# Side-chain substitutions in a nanobody against a KaiB domain protein

The target is a bacterial KaiB domain-containing protein, and the sequence used may be one domain of it. The site spans several strands, a helix and nearby loops, mixing exposed leucines with acidic side chains.

Target sequence: MNEPSSTTGFEAALRDRAQQAYVLRLYVVGLTPASQRAIMRLREICEQHLAGRYQLEVIDIHLQPELAAEADIIATPTLLRLLPEPVVRIVGDLADNHRVLVGLDLRPDE

Starting nanobody: QVQLQESGGGLVQPGGSLRLSCAASGTRVRFSSLGWYRQAPGKERELVASILTNGDTAYAESVEGRFTISRDNVKNTLYLQMNSLKPEDTAMYYCRDILHGSWGQGTQVTVSS

Computed backbone of the complex, before any changes:
Amino acid sequence: MNEPSSTTGFEAALRDRAQQAYVLRLYVVGLTPASQRAIMRLREICEQHLAGRYQLEVIDIHLQPELAAEADIIATPTLLRLLPEPVVRIVGDLADNHRVLVGLDLRPDE
Amino acid sequence: QVQLQESGGGLVQPGGSLRLSCAASGTRVRFSSLGWYRQAPGKERELVASILTNGDTAYAESVEGRFTISRDNVKNTLYLQMNSLKPEDTAMYYCRDILHGSWGQGTQVTVSS
Repeated sequence: MNEPSSTTGFEAALRDRAQQAYVLRLYVVGLTPASQRAIMRLREICEQHLAGRYQLEVIDIHLQPELAAEADIIATPTLLRLLPEPVVRIVGDLADNHRVLVGLDLRPDE
Repeated sequence: QVQLQESGGGLVQPGGSLRLSCAASGTRVRFSSLGWYRQAPGKERELVASILTNGDTAYAESVEGRFTISRDNVKNTLYLQMNSLKPEDTAMYYCRDILHGSWGQGTQVTVSS
């Protein structure tokens, strides 16, 4: 049973091997319409599939270029899944829900 | 390229405190996603605490309220302050750079009377 909660759900997911906690980082370039759509789409997916068991950090590389350099980000948008392991990079077209769900190891209807 | 070295482990009585340090090179702790993991004998390695680039932290329920993860961006060092230690906290503690997948060598914490 999924409990809708914030930090408490994340902590429970760390202990429950059947419900993994996710740590995600999305790199974008400025607050363009494309960046805003990518952010919105990703938040929707996370709330639909990962409610209460994810942390998402959005990084605008115009404001924090050192963060992009540290992660070897060469194109935007780029989504990193830092947890669960292994690290996954999803580069480019995040408008395709299927690509995002596959990259996050999530099932569309299951 | 990323090198991580833990220190500060040791033997401590129940209820005691320790502060673990993880000196990093080849990465900037300010710009990475970092965590502390532990592995008790016969158990799998588990995430204990993590810190994001924006400073947000998360903790395993078993250590919540007792452990505090922090970093010093000038010294390029990650810390784990461990208070109110219990025998079940006995484990090898590892620093990890989650972004680059690197592990430190570990430091032993033993909580025993």

Residues are numbered sequentially along each chain, not by an antibody scheme. Initially, the nanobody's CDR1 meets the target's helical Glu66, Leu67 and Glu70, while CDR2 lies against strand residues Gln55 and Glu57. CDR3 reaches the target's Glu70, Ala71, Leu82, Leu83 and Glu85.

All structures and effects on binding here are computed, not measured. Each mutant is made from, and compared with, the best design so far, called the template.

## Mutant 1: position 58

Lysine in place of Ala58, in CDR2, leaves predicted affinity about the same. Alanine only grazes the target's Gln55, whereas lysine packs against it, but the closer contact brings no evident benefit. The template keeps alanine.

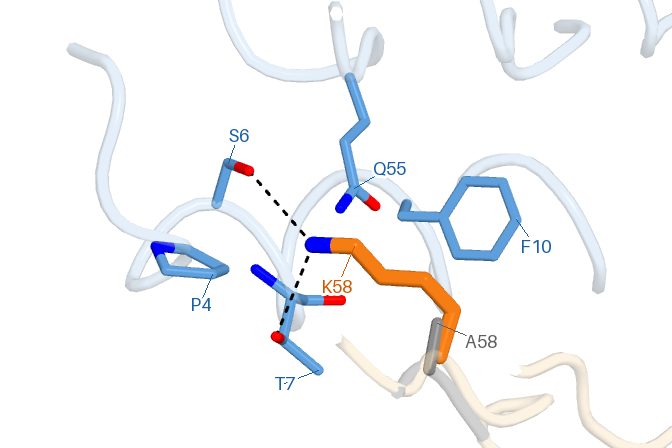
Lysine in place of Ala58 near the target's Phe10 and Gln55, with the old side chain gray, the new one orange and target residues blue. The close-ups each come from a single predicted structure, whose polar contacts are dashed; only those that persist from model to model count as bonds in the text.

## Mutant 2: position 99

With valine in place of Leu99, in CDR3, predicted affinity falls. Leucine lies against the target's Glu70, Ala71 and Leu82, bridging helix and strand. The mutant cannot be placed reliably on the target, but the shorter valine may fail to span that gap.

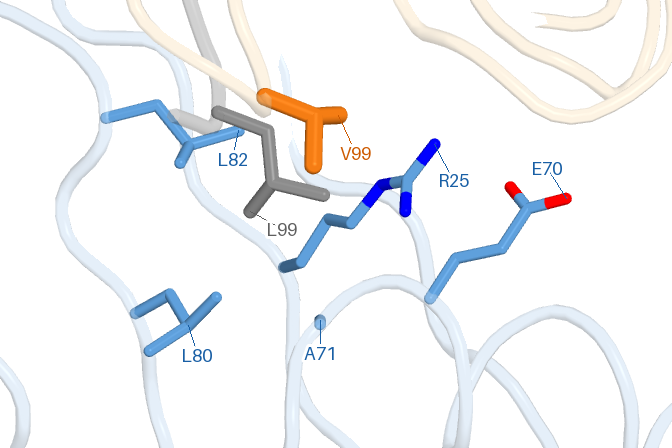
Valine in place of Leu99, with the target's Glu70, Ala71 and Leu82.

## Mutant 3: position 59

Histidine in place of Tyr59, in CDR2, is predicted to be tolerated, without gain. Neither ring makes a lasting contact with the target, which probably explains the indifference. Tyrosine stays.

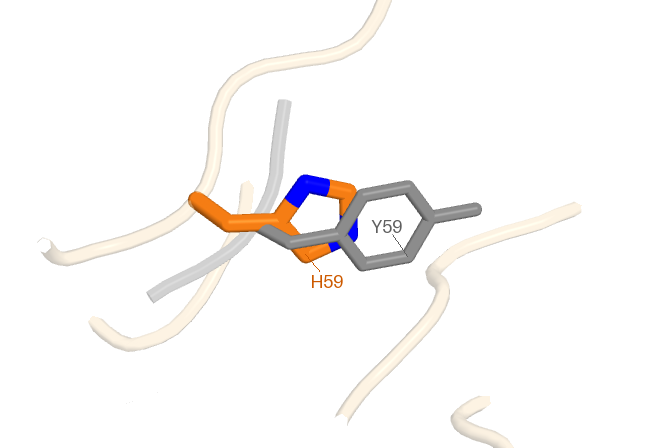
Histidine in place of Tyr59, with no target residue close enough to draw.

## Mutant 4: position 99

Tyrosine in place of Leu99 is predicted to be damaging, and the binding mode becomes uncertain. A broad, flat ring may fit poorly where leucine sits among the target's Glu70, Ala71 and Leu82.

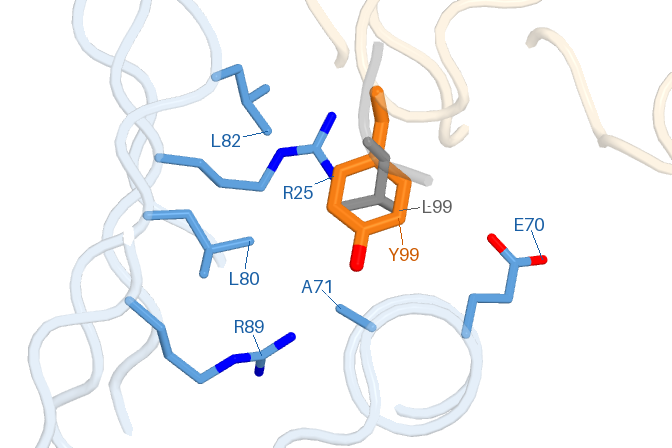
Tyrosine in place of Leu99, with the target's Glu70, Ala71, Leu82 and Arg89.

## Mutant 5: positions 27 and 53

Arginine in place of Thr27 (CDR1) and leucine in place of Thr53 (CDR2) together hold predicted affinity level. Arginine turns a hydrogen bond with the target's Glu70 into a salt bridge. Leucine gives up threonine's side-chain hydrogen bond to the target's Glu57 but keeps the backbone one, and packs against Arg25 and Glu57 as well as Leu67. The binder's Leu99 loses touch with Glu70. Gains and losses may cancel, and neither substitution is kept.

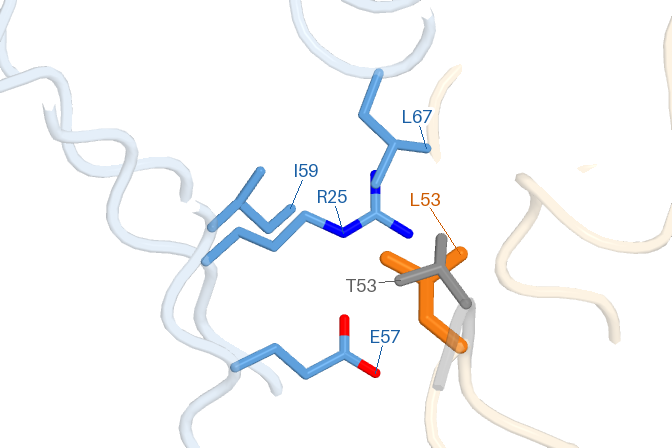
Leucine in place of Thr53, with the target's Arg25, Glu57 and Leu67.

## Mutant 6: position 99

Predicted affinity falls with methionine in place of Leu99, and no dependable pose emerges. Methionine is similarly hydrophobic but unbranched, suggesting that leucine's shape matters to its contacts with the target's Ala71 and Leu82.

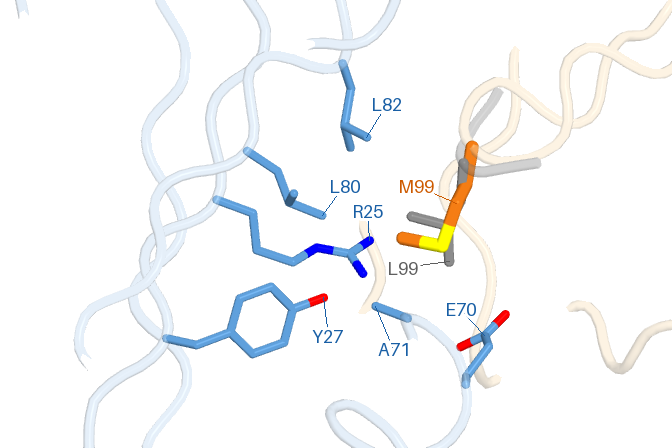
Methionine in place of Leu99, with the target's Glu70, Ala71, Leu80 and Leu82.

## Mutant 7: position 100

Arginine in place of His100, in CDR3, lowers predicted affinity. Histidine rests on the target's Glu70 and hydrogen-bonds to its backbone. The mutant's placement is uncertain, but a compact ring may suit this spot better than a long chain, even one that complements the glutamate's charge.

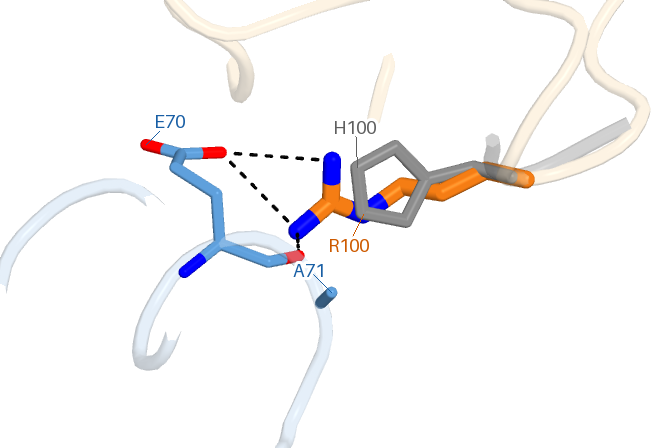
Arginine in place of His100, with the target's Glu70 and Ala71.

## Mutant 8: position 53

Alanine in place of Thr53 makes little difference to predicted affinity. The side-chain hydrogen bond to the target's Glu57 and the packing on Leu67 disappear, while the binder's Phe31 gains a backbone hydrogen bond to the target's Arg25. Threonine, leucine and alanine all keep the backbone bond to Glu57, which may be this position's main contribution. Threonine remains.

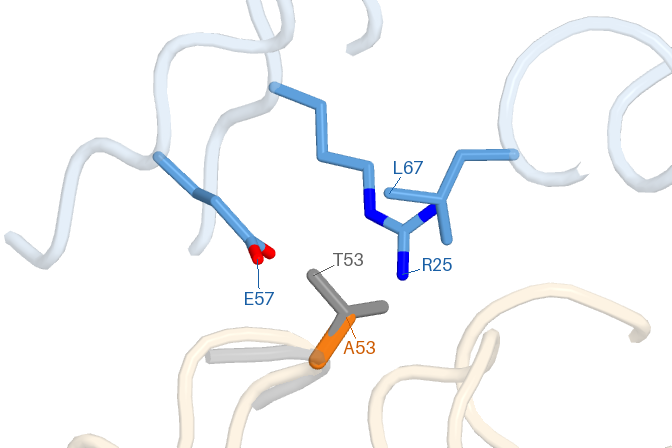
Alanine in place of Thr53, with the target's Arg25, Glu57 and Leu67.

## Mutant 9: position 98

With phenylalanine in place of Ile98, in CDR3, predicted affinity rises. Isoleucine touches the target's Leu82 and Leu83, phenylalanine only Leu83, and the binder's His100 loses its bond to the Glu70 backbone. These contacts do not explain the gain, though the larger ring may cover the hydrophobic surface better. This mutant becomes the template.

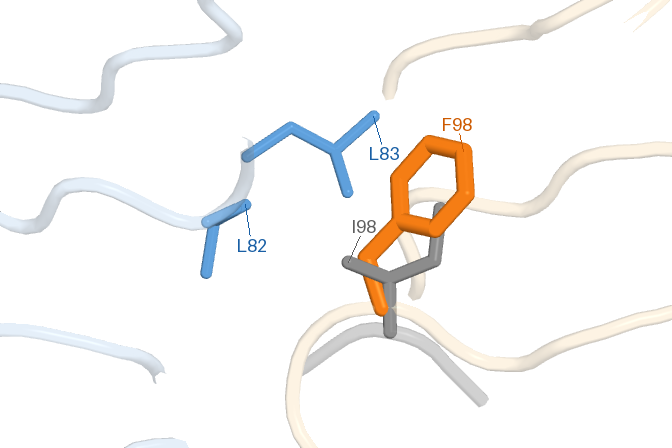
Phenylalanine in place of Ile98, with the target's Leu82 and Leu83.

## Mutant 10: positions 52 and 99

Phenylalanine in place of Leu52 (CDR2), combined with isoleucine in place of Leu99, is predicted to be severely damaging. In the template, Leu52 lies on the target's Gln55 and Glu57, and Leu99 bridges helix and strand. Two packing sites change shape at once, and the mutant has no reliable pose, so the blame cannot be divided.

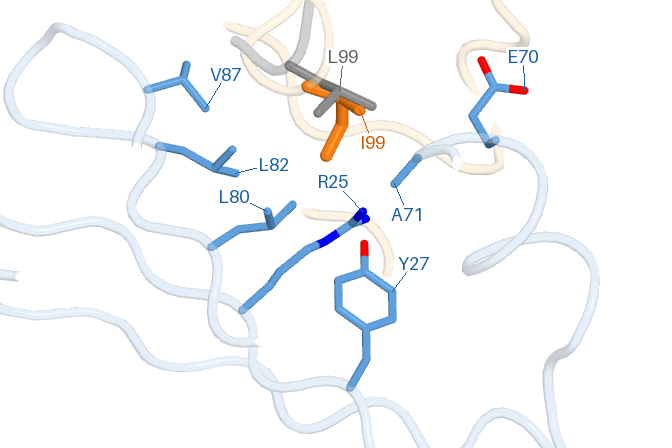
Isoleucine in place of Leu99, with the target's Glu70, Ala71 and Leu82.

## Mutant 11: position 99

Histidine in place of Leu99 makes predicted affinity fall sharply. The complex is too uncertain to read, but a polar ring is plausibly a poor match in both shape and chemistry for the target's Ala71 and Leu82.

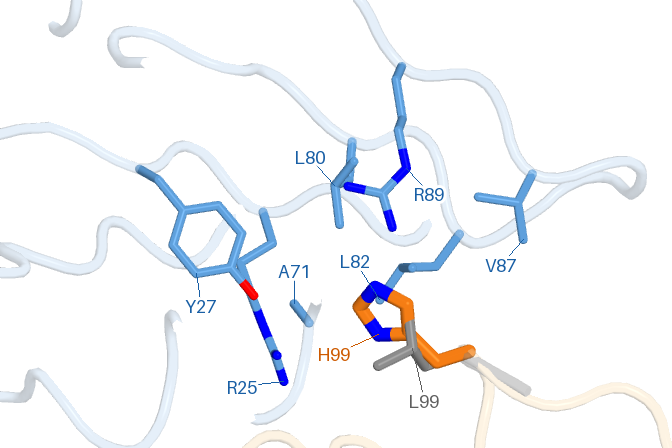
Histidine in place of Leu99, with the target's Ala71, Leu80 and Leu82.

## Mutant 12: position 96

Phenylalanine in place of Arg96, in CDR3, is predicted to be damaging. Both pack against the target's Glu85, but only arginine forms a salt bridge with it. The binder's Leu99 also slips off the target's Leu82. Packing alone seems unable to replace the charge pair.

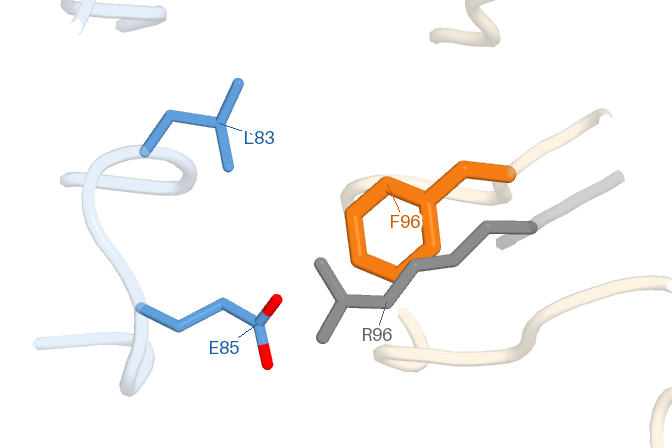
Phenylalanine in place of Arg96, with the target's Leu83 and Glu85.

## Mutant 13: position 58

Lysine in place of Ala58, now on the Phe98 template, is predicted to be advantageous. Alanine contacts only the target's Gln55. Lysine also lies along the target's Arg53 and hydrogen-bonds to the backbone of Gly52 in the same loop. Mutant 1 lacked these additions, so Phe98 may shift the pose enough to bring the loop within reach. Lys58 joins the template.

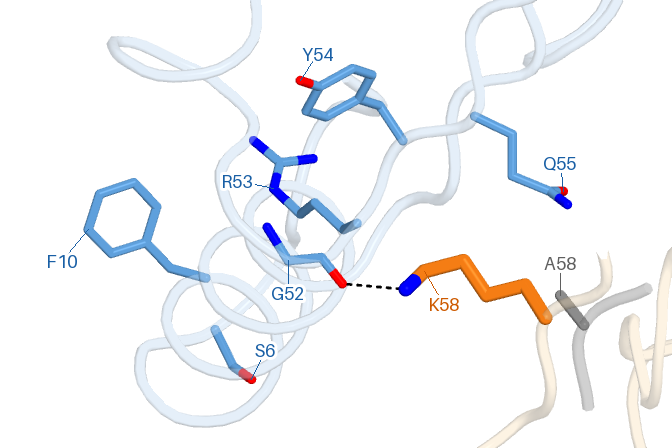
Lysine in place of Ala58, with the target's Gly52, Arg53 and Gln55.

## Mutant 14: position 33

Predicted affinity falls steeply with glutamine in place of Ser33, in CDR1. Glutamine retains serine's hydrogen bond to the target's Arg25 and adds packing on Val23 and Leu82. The binder's Phe31 and Ser32 gain contacts with the target's Glu70 and Arg25, respectively, although Lys58 leaves the target's Arg53. More contacts need not mean a better fit: the longer side chain may crowd the interface.

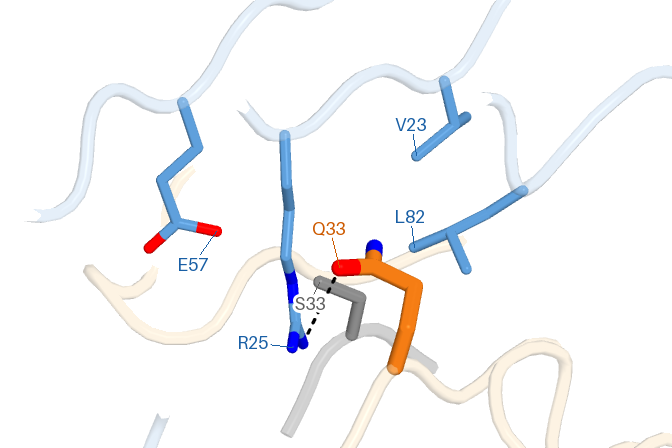
Glutamine in place of Ser33, with the target's Val23, Arg25 and Leu82.

## Mutant 15: positions 50 and 96

Proline in place of Ser50 (CDR2) and glutamate in place of Arg96 bring a large fall in predicted affinity, with no trustworthy pose. Proline cannot reproduce serine's hydrogen bond to the target's Gln55, and glutamate would face the target's Glu85 with a like charge. Either or both could be responsible.

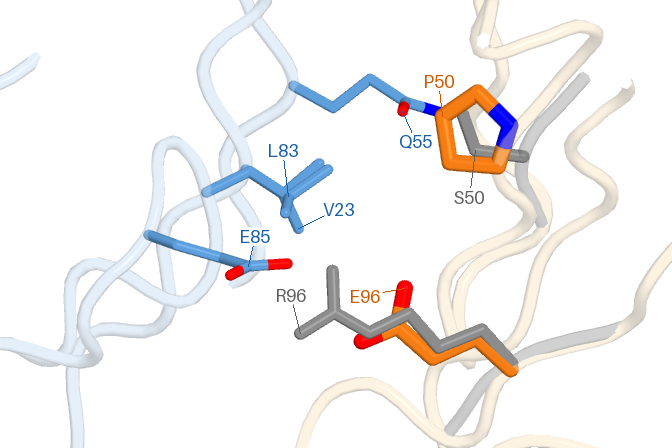
Proline in place of Ser50 and glutamate in place of Arg96, laid onto the template's pose near the target's Gln55 and Glu85.

## Mutant 16: positions 50 and 99

With isoleucine in place of both Ser50 and Leu99, predicted affinity falls. Ile50 trades the hydrogen bond to the target's Gln55 for packing on Leu83, and Ile99 retains only Ala71. The binder's Lys58 loses the target's Gly52 and Arg53, and Thr53 stops packing on Glu57. New contacts from the binder's Phe31 to Glu70 and Tyr37 to Glu85 apparently do not compensate.

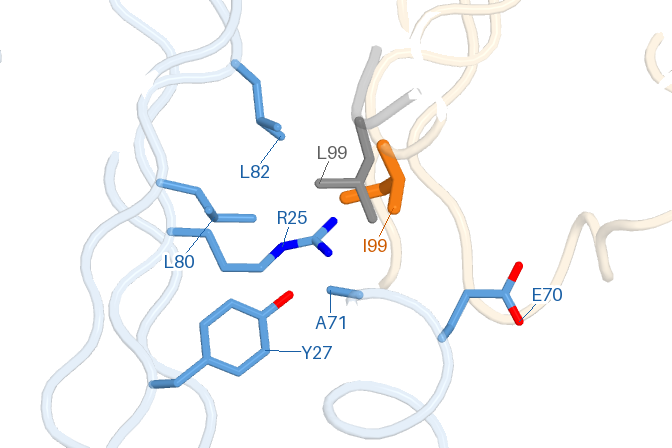
Isoleucine in place of Leu99, with the old binder laid onto the new pose near the target's Glu70, Ala71 and Leu82.

## Mutant 17: positions 31 and 32

Leucine in place of Phe31 and threonine in place of Ser32, both in CDR1, raise predicted affinity. Leucine keeps phenylalanine's contacts with the target's Glu66 and Leu67 and adds Glu70, while threonine merely brushes Arg25. The binder's Arg30 gains a salt bridge to Glu66 and His100 a hydrogen bond to Glu70, though Thr53 stops packing on Glu57. The loop may sit better against the acidic helix, but neither substitution can be credited alone. Both enter the template.

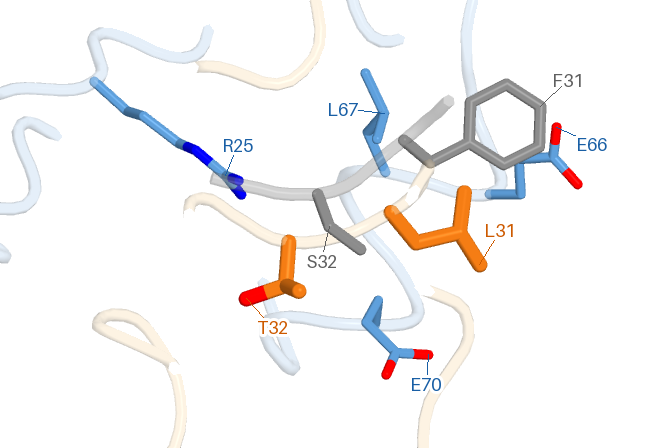
Leucine in place of Phe31 and threonine in place of Ser32, with the target's Arg25, Glu66, Leu67 and Glu70.

## Mutant 18: position 33

Alanine in place of Ser33 is predicted to be tolerated, with no net change. Serine's hydrogen bond to the target's Arg25 goes, but the binder's Leu31 backbone and Thr53 bond to that arginine instead. A close approach between the binder's framework Glu44 and the target's like-charged Asp16 also disappears. The hydroxyl seems dispensable, although the template retains it.

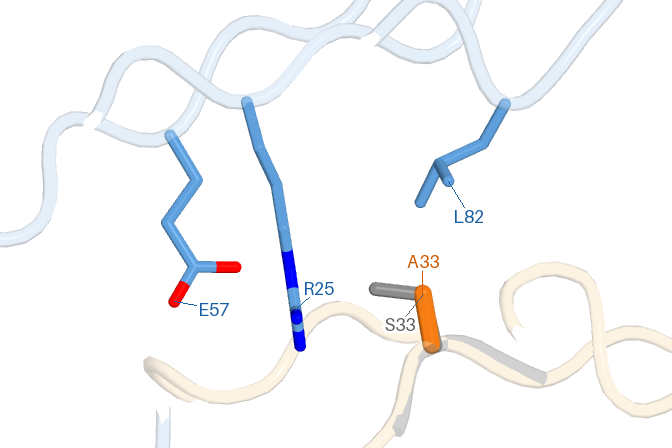
Alanine in place of Ser33, with the target's Arg25, Glu57 and Leu82.

## Mutant 19: position 33

Histidine in place of Ser33 is predicted to be highly damaging. It packs on the target's Val23 and Leu82 but loses the bond to Arg25. The binder's Ser50 and Leu52 lose their contacts with Gln55 and Glu57, respectively, and relief of the Glu44–Asp16 pairing does not make up for it. Alongside glutamine and alanine, this suggests that only a small side chain fits.

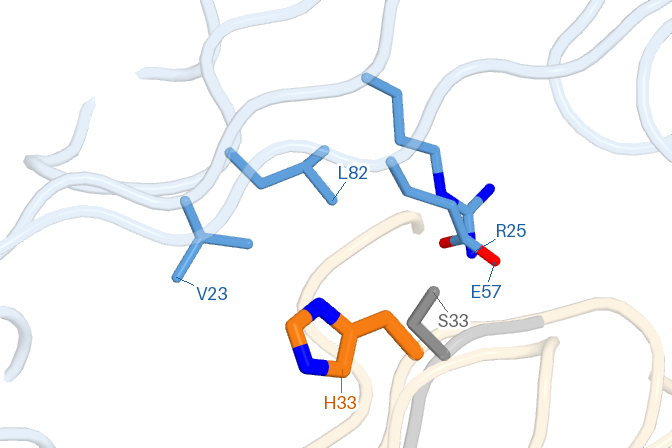
Histidine in place of Ser33, with the target's Val23, Arg25 and Leu82.

## What the predictions favor for this target

The best design is mutant 17, carrying Leu31, Thr32, Lys58 and Phe98. Its predicted affinity is far above the starting nanobody's, and its interface is modelled with moderate confidence.

Final nanobody: QVQLQESGGGLVQPGGSLRLSCAASGTRVRLTSLGWYRQAPGKERELVASILTNGDTKYAESVEGRFTISRDNVKNTLYLQMNSLKPEDTAMYYCRDFLHGSWGQGTQVTVSS

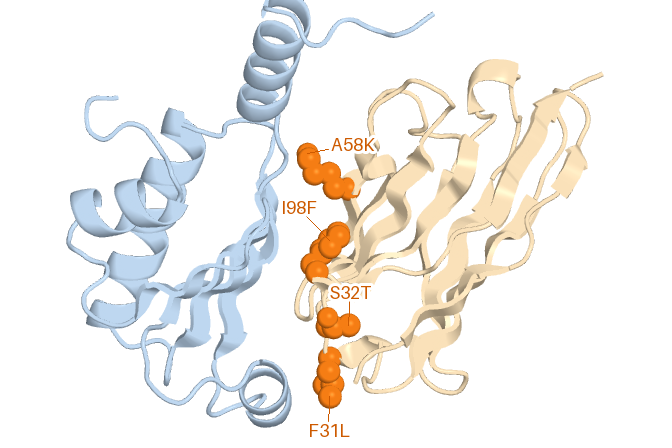
The final complex, with the target pale blue, the binder pale orange and side chains that differ from the start as orange spheres.

The predictions favor a closely fitting hydrophobic CDR3. The binder's Phe98 covers the target's Val23, Leu82 and Leu83 in the final model, and position 99, between the target's Ala71 and Leu82, prefers leucine to every alternative tried.

Around this patch, they favor arginine at binder position 96 opposite the target's Glu85, and histidine at 100 against Glu70. The Leu31–Thr32 pair suits CDR1, where Arg30 pairs with the target's Glu66. In CDR2, lysine at 58 helps when it reaches the backbone of the target's Gly52. Binder position 53 meets Glu57 through its backbone and accepts different side chains, while Ser50 and Leu52 are prudent to keep, though neither was changed alone.

The changes to avoid are reshaping Leu99, removing the positive charge at 96, putting arginine at 100, and enlarging position 33, where serine or alanine is favored beside the target's Arg25.